# Fitting a nanobody to a blue copper protein

The surface this nanobody covers is mostly loops: a polar stretch rich in threonine, serine and aspartate, beside a patch of leucine, proline and histidine. It belongs to a bacterial blue (type 1) copper domain-containing protein.

Target: MKFTTDRIEVTAGTTVRWTNNDQLQHTVTATDGSWDSGLINPGGSWTHTFTQPGEYSFHCTPHPFMKGVVVVRQP

Starting nanobody: QVQLQESGGGLVQAGGSLRLSCTTSGFISGIVRVSWFRQAPGEEREFVGAINLRADRTYYADSVKGRFTISRDNAKNTFYLQMNSLKTEDTAVYYCAAREYDSSSGESSYYWGQGTQVTVSS

In silico complex, binder last:
């Protein structure tokens, strides 16, 4: 999977799904370490529900130059 | 500043076990993740597994899943890679890496050990 979008804007309570469309294993890992999908195999998906407003930077642990951010707004 | 030193490498027969250690020095309160990588001659460095200290989660590359286990000692300054059911394909230099996160700046620092050789003979 590549992160096809490096910025995701949602409202609090939204569940975000990451799908690995790549041939390599990837993670989505919070930069501050607070959440982590673990390895997502090719064709796999992982979901996370964001309940608190804020900005949540993330990256791929095996490939730390793969970065993104989730911006969570109040409803 | 964090410094890392791997130890515990050596020669082992296929099917055997070996435990690597990664000892951290300096202040470790900001470490959020410790990872293991390996590199065989002529190949790119390969991810082996990681422990995320805040999310309390370990995970492993498919090539080692079920055979390798990452853990941490009670003093929290040594990390282990337990390698069981070793195969000749596991021969490589093994590196630990630590990621430090600074909440005030939002920036990370990455630290690597010097590596320890593991050789699995048939």
């Amino acid at each position: 999977m590549k992160f096809t979008t490096d910025r995701i804007e949602v409202t609090a309570g939204t569940t975000v799904r990451w799908t690995n469309n790549d041939q390599l294993q990837h993670t989505v890992t919070a930069t501050d370490g607070s959440w982590d999908s673990g390895l997502i195999n090719p064709g796999g998906s992982w979901t996370h529900t964001f309940t608190q407003p804020g900005e949540y930077s993330f990256h791929c642990t095996p490939h730390p130059f793969m970065k993104g951010v989730v911006v969570v707004r109040q409803p | 500043q964090v410094q890392l030193q791997e130890s515990g490498g050596g020669l082992v027969q296929a099917g055997g076990s070996l435990r690597l250690s990664c000892t951290t020095s300096g202040f470790i309160s900001g470490i959020v993740r410790v990872s293991w990588f390996r590199q065989a001659p002529g190949e790119e460095r390969e991810f082996v597994g990681a422990i995320n200290l805040r999310a309390d989660r370990t995970y492993y590359a498919d090539s080692v899943k079920g055979r390798f286990t990452i853990s941490r000692d009670n003093a929290k300054n040594t990390f282990y890679l337990q390698m069981n059911s070793l195969k000749t394909e596991d021969t490589a230099v093994y590196y630990c890496a630590a990621r430090e996160y600074d909440s005030s700046s939002g920036e990370s620092s990455y630290y690597w050990g010097q590596g320890t050789q593991v050789t699995v003979s048939s």

Structures and outcomes here all come from a prediction model, with nothing measured in the lab. Numbering runs sequentially along each chain, without an antibody scheme. Each mutant makes one replacement in the parent, the best binder so far.

## Isoleucine in place of Ala55

Ala55, in the binder's CDR2 loop, shares a backbone hydrogen bond with target Gly33 and rests against target Trp35. Is the isoleucine mutant predicted to bind more tightly or more loosely than the parent?

More loosely, so the parent stays. The mutant has no reliable placement on the target, leaving the cause unclear.

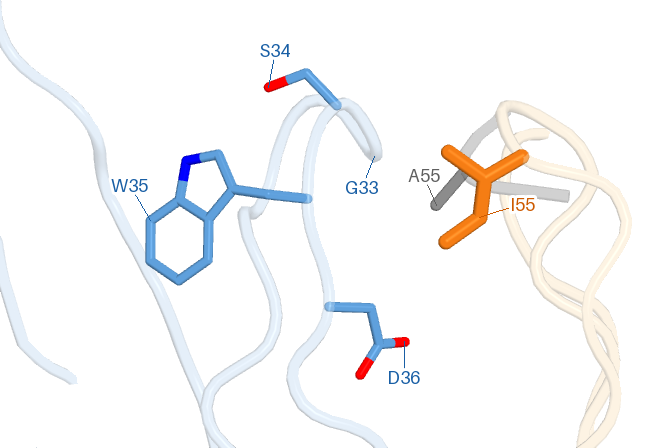
Isoleucine in place of Ala55 near target Gly33 to Asp36, with the old side chain gray, the new one orange and target residues blue. Throughout, dashed lines are the polar contacts of just the one model drawn; only those that persist from model to model count as bonds in the text.

## Arginine in place of Tyr101

Tyr101, in CDR3, lies against target Thr31 and Asp32. Would the arginine mutant bind the target better or worse than the parent?

Worse, the model predicts, and the binding position becomes uncertain. A positive charge near the aspartate apparently cannot substitute for the ring's packing.

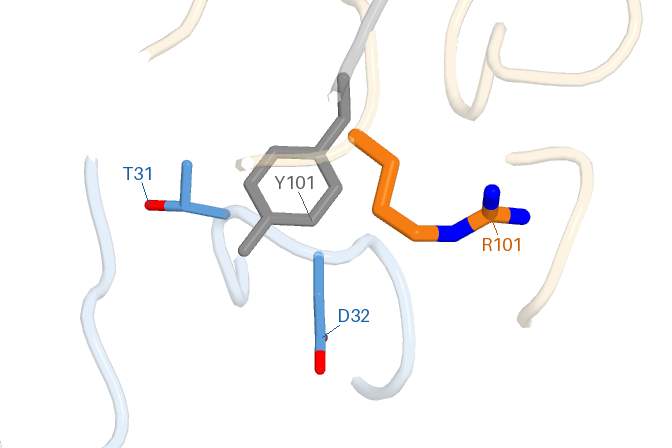
Arginine in place of Tyr101, with target Thr31 and Asp32.

## Asparagine in place of Arg54

Arg54, in CDR2, forms a salt bridge with target Asp32, hydrogen-bonds to its backbone and lies along target Asp32 to Ser34. Is asparagine a neutral replacement?

No, it is predicted to be very detrimental. No dependable pose emerges, but asparagine is shorter and uncharged, so it plausibly loses both reach and attraction.

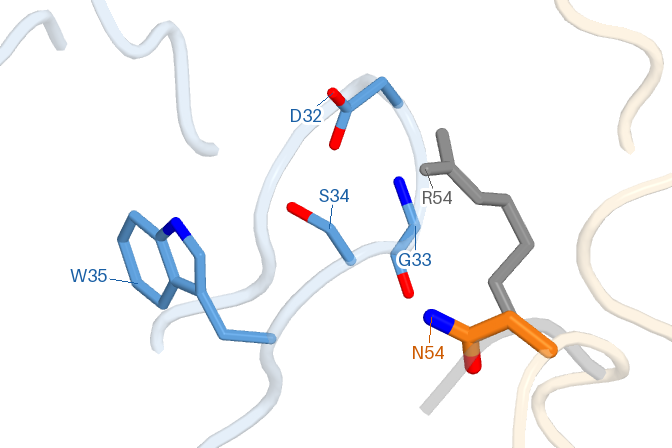
Asparagine in place of Arg54, laid onto the parent's pose, with target Asp32 to Trp35.

## Serine in place of Ala55

Serine adds a hydroxyl where Ala55 meets target Gly33 and Trp35. Would you expect it to destabilise the complex?

Yes, the complex is likely much less stable, and its geometry is uncertain. Serine could still make the backbone bond, so perhaps the polar hydroxyl is a poor neighbour for the tryptophan.

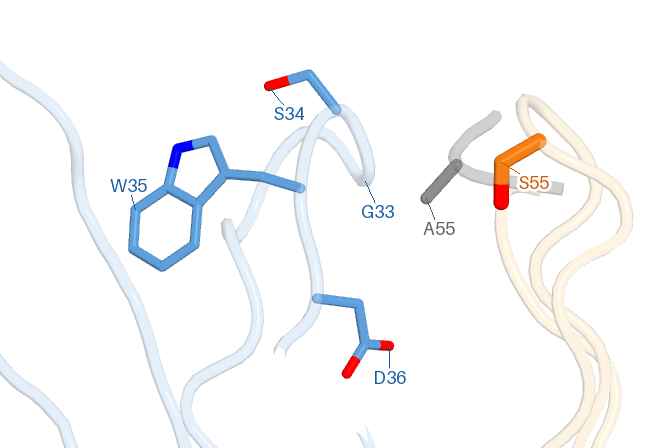
Serine in place of Ala55, laid onto the parent's pose, with target Gly33 to Asp36.

## Threonine in place of Arg54

Threonine puts a short, branched side chain where Arg54 pairs with target Asp32 and follows its loop. Is predicted binding tighter or looser?

Far looser, with no trustworthy pose. Together with the asparagine result, this suggests that arginine's length, charge or both matter here.

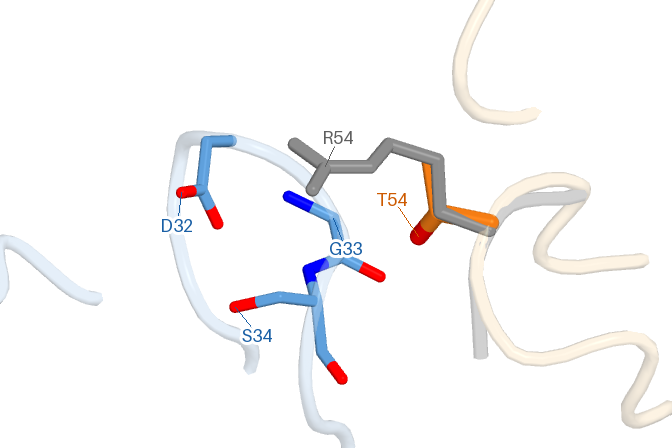
Threonine in place of Arg54, laid onto the parent's pose, with target Asp32 to Ser34.

## Leucine in place of Arg57

Arg57, in CDR2, touches target Asp36 and Ser37 and hydrogen-bonds to the backbone of both. Would the leucine mutant bind better or worse?

Far better in the prediction, and it becomes the parent. Leu57 simply rests against target Asp36, while binder Asp62 stops packing against target Gln25. These contacts alone don't explain the gain, though leucine may be less costly to immobilise and strip of water than arginine.

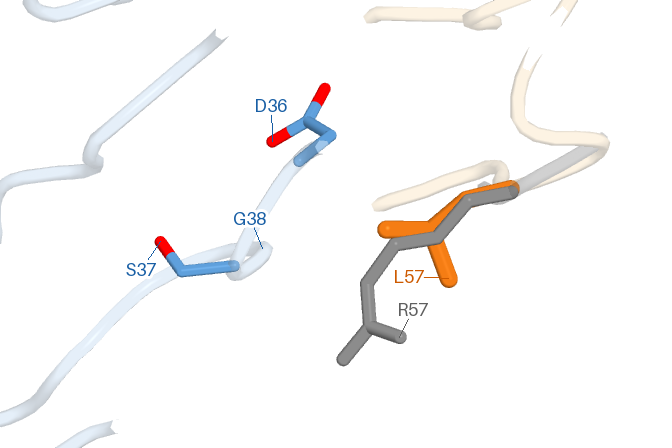
Leucine in place of Arg57, with target Asp36, Ser37 and Gly38.

## Isoleucine in place of Ala55, alongside Leu57

In this parent, Ala55 makes only its backbone hydrogen bond with target Gly33. Is isoleucine neutral for binding here?

No, it is predicted to be beneficial, and it is carried forward. Ile55 lies across target Ser34, Trp35 and Asp36, and this broader packing probably outweighs the lost bond. The same replacement fared worse beside Arg57, so a side chain's value can depend on its neighbours.

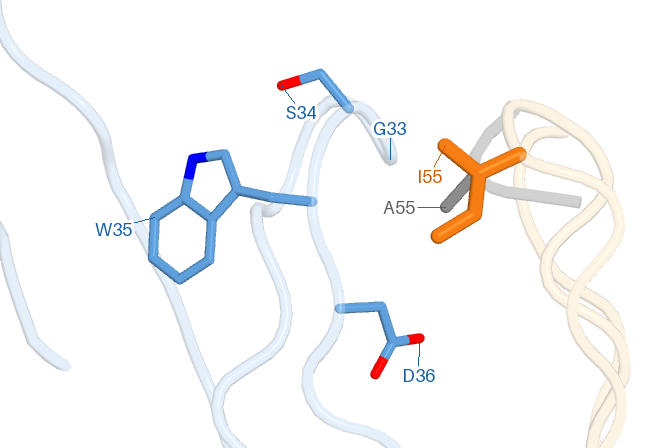
Isoleucine in place of Ala55, with target Gly33 to Asp36.

## Isoleucine in place of Arg33

Arg33, in CDR1, hydrogen-bonds to target His59 and presses against it and target Thr61. Would you expect isoleucine to destabilise the complex?

No, the complex is likely stabilised, and this mutant becomes the parent. Ile33 meets target Thr29, and binder Arg99 gains a hydrogen bond to the backbone of target Pro64. Both arginines contact the histidine in the starting design, so removing one may let the other settle.

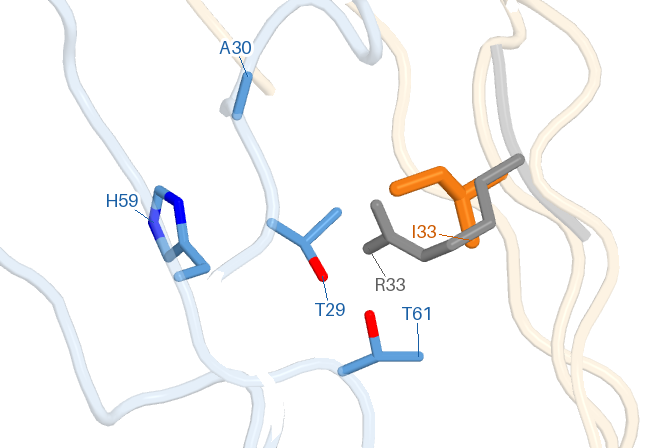
Isoleucine in place of Arg33, with target Thr29, Ala30, His59 and Thr61.

## Leucine in place of Tyr110

Tyr110, in CDR3, sits against target Pro64. Does leucine give a tighter or a looser binder?

A far looser one, as modelled. Leu110 finds no lasting contact and the binder shifts, costing its Phe47, Asn52 and Arg99 their packing against target Thr61, Gly33 and Thr31, respectively. Aromatic rings pair well with proline, and this pair may help orient the nanobody.

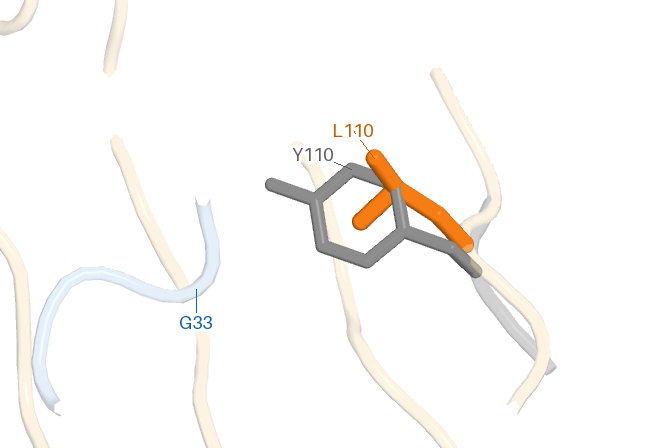
Leucine in place of Tyr110, with the parent laid onto the new pose and target Gly33 drawn.

## Methionine in place of Tyr110

Methionine offers a flexible chain where Tyr110 meets target Pro64. Would this mutant bind better or worse?

Far worse, by prediction. Met110 makes no steady contact, and binder Ile33, Ile55 and Arg99 lose touch with target Thr29, Trp35 and Thr31, respectively. Hydrophobicity alone seems insufficient here.

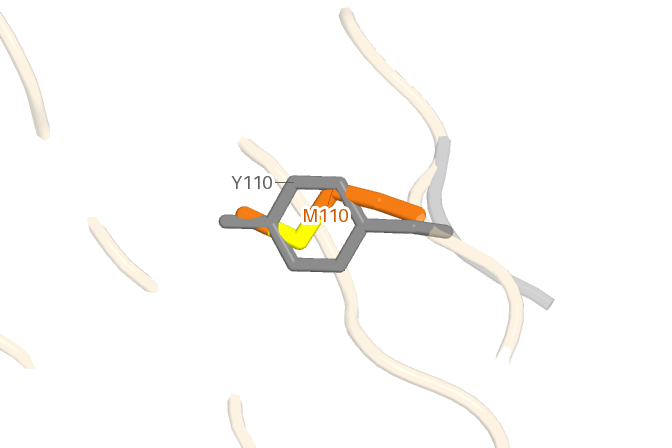
Methionine in place of Tyr110, with the parent laid onto the new pose and no target residue close enough to draw.

## Asparagine in place of Tyr101

Tyr101 spans target Thr31 and Asp32. Is the smaller, polar asparagine a neutral change?

No, the predicted loss is large. Asn101 reaches only Asp32. Binder Ile55 also parts from target Trp35, and binder Arg99 from target Thr31 and Pro64, suggesting that the ring supports contacts beyond its own.

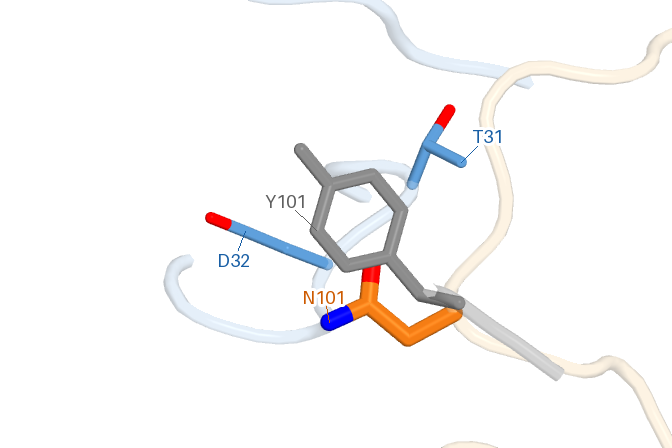
Asparagine in place of Tyr101, with target Thr31 and Asp32.

## Leucine in place of Asn52

Asn52, in CDR2, touches target Gly33 and hydrogen-bonds to its backbone and to target Asp36. Would you expect leucine to destabilise the complex?

Yes, it likely does. Leu52 touches Asp36 but makes neither bond. Binder Val32 gains contact with target Gly33, while binder Ile33 and Ile55 lose target Thr29 and Asp36, respectively. Leucine is roughly asparagine's shape, which points to the missing polar amide.

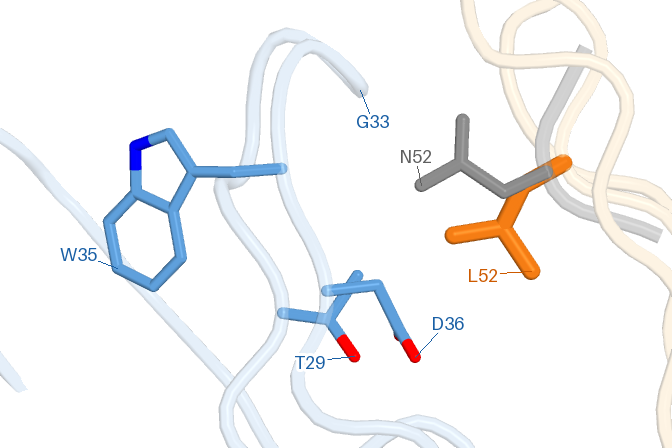
Leucine in place of Asn52, with target Thr29, Gly33, Trp35 and Asp36.

## Lysine in place of Tyr101

Lysine brings a positive charge to the spot where Tyr101 covers target Thr31 and Asp32. Is predicted binding tighter or looser?

Looser. Lys101 keeps only the Asp32 contact, and binder Arg99 loses its bond to target Pro64. All three replacements tried here suggest that the broad ring matters more than charge or polarity.

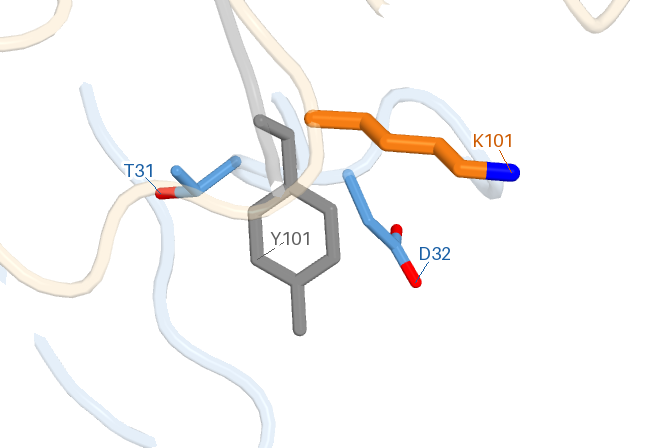
Lysine in place of Tyr101, with target Thr31 and Asp32.

## Lysine in place of Tyr59

Tyr59, in CDR2, nestles among target Thr27, Asp36, Gly38, Leu39 and Thr61, hydrogen-bonding to Asp36 and Thr61. Would the lysine mutant bind better or worse?

Far worse, according to the model, which cannot place it with confidence. A slender, charged chain probably cannot reproduce the combined work of ring and hydroxyl.

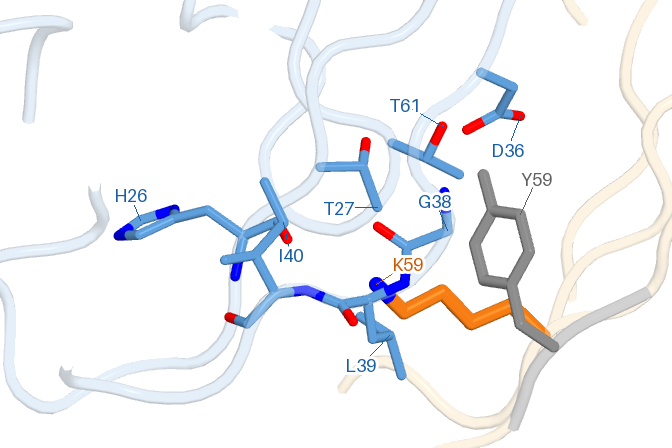
Lysine in place of Tyr59, laid onto the parent's pose, with target residues including Thr27, Asp36, Gly38, Leu39 and Thr61.

## Valine in place of Ile55

Ile55 covers target Ser34, Trp35 and Asp36. Is valine, one carbon smaller, a neutral replacement?

Yes, predicted binding is about the same, and the parent keeps isoleucine. Val55 touches only Ser34, so a branched, nonpolar side chain may matter more than isoleucine's wider reach.

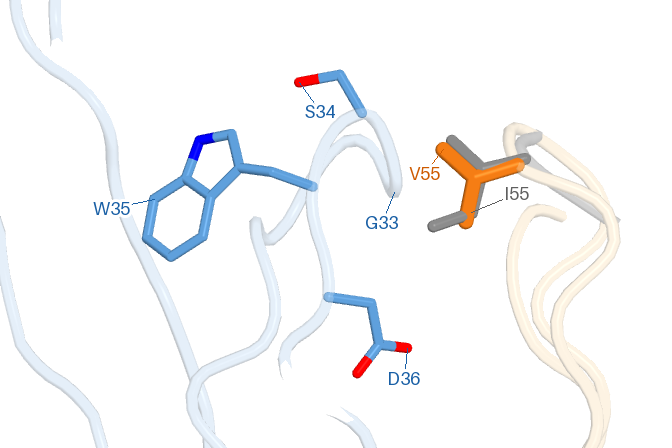
Valine in place of Ile55, with target Gly33 to Asp36.

## Tyrosine in place of Arg99

Arg99, in CDR3, lies against target Thr31 and His59, hydrogen-bonding to that histidine and the backbone of target Pro64. Would you expect tyrosine to destabilise the complex?

Yes, the predicted destabilisation is large. Tyr99 keeps the packing but neither bond, and binder Phe47 loses contact with target Thr61. The hydrogen bonds look like arginine's key contribution.

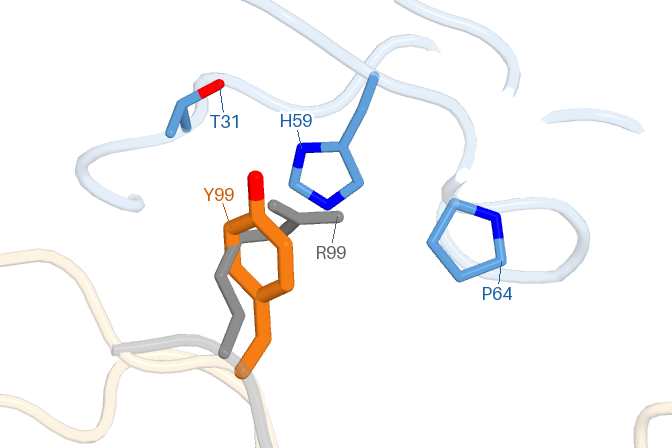
Tyrosine in place of Arg99, with target Thr31, His59 and Pro64.

## Methionine in place of Val34

Val34, in CDR1, has no consistent contact with the target. Is the methionine mutant a tighter or a looser binder?

Neither: predicted affinity roughly matches that of the parent, which stays. Met34 doesn't engage the target either. Binder Ile55 and Arg99 lose their packing against target Trp35 and Thr31, so those losses alone probably don't explain the earlier large drops.

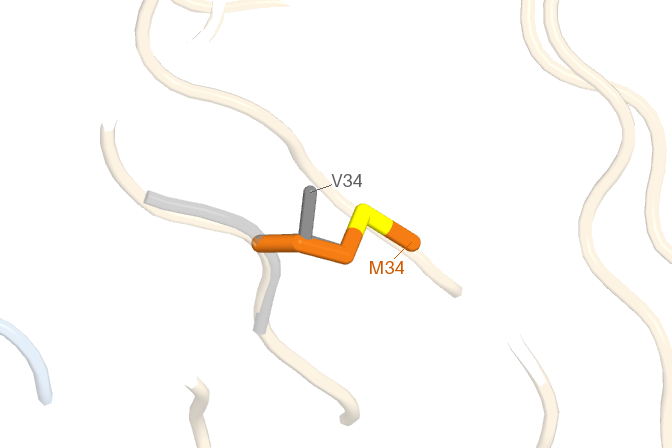
Methionine in place of Val34, with no target residue close enough to draw.

## What this target wants

The best design carries isoleucine in place of both Arg33 and Ala55, and leucine in place of Arg57. It is predicted to bind far better than the start, with a confidently modelled interface.

Final nanobody: QVQLQESGGGLVQAGGSLRLSCTTSGFISGIVIVSWFRQAPGEEREFVGAINLRIDLTYYADSVKGRFTISRDNAKNTFYLQMNSLKTEDTAVYYCAAREYDSSSGESSYYWGQGTQVTVSS

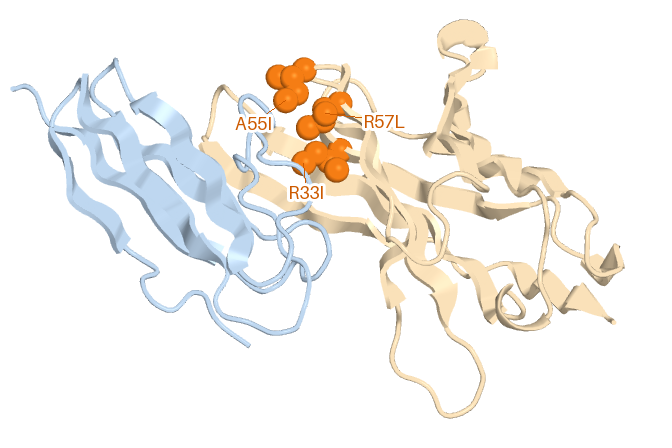
The whole final complex, with the target pale blue, the binder pale orange and the side chains that differ from the start as orange spheres.

The predictions favor nonpolar side chains at three binder positions: isoleucine at 33 against target Thr29, leucine at 57 against target Asp36 and, with that leucine present, isoleucine or valine at 55 against target Ser34.

They favor polar groups where specific hydrogen bonds form: binder Asn52 to target Gly33 and Asp36, binder Arg54 to target Asp32, and binder Arg99 to target His59 and Pro64. Aromatic rings supply much of the rest, with binder Tyr59 between target Asp36 and Thr61, binder Tyr101 over target Thr31 and Asp32, and binder Tyr110 on target Pro64. The nanobody's framework residues Phe37 and Phe47 also cover the proline patch, though neither is varied here.

The predictions argue against trading those tyrosines for nonaromatic side chains, shortening Arg54, putting serine at 55, or giving up the hydrogen bonds at 52 and 99. They also discourage choosing a positive charge just because an aspartate is near: arginine is favored at binder position 54, but loses to leucine at 57 and to tyrosine at 101.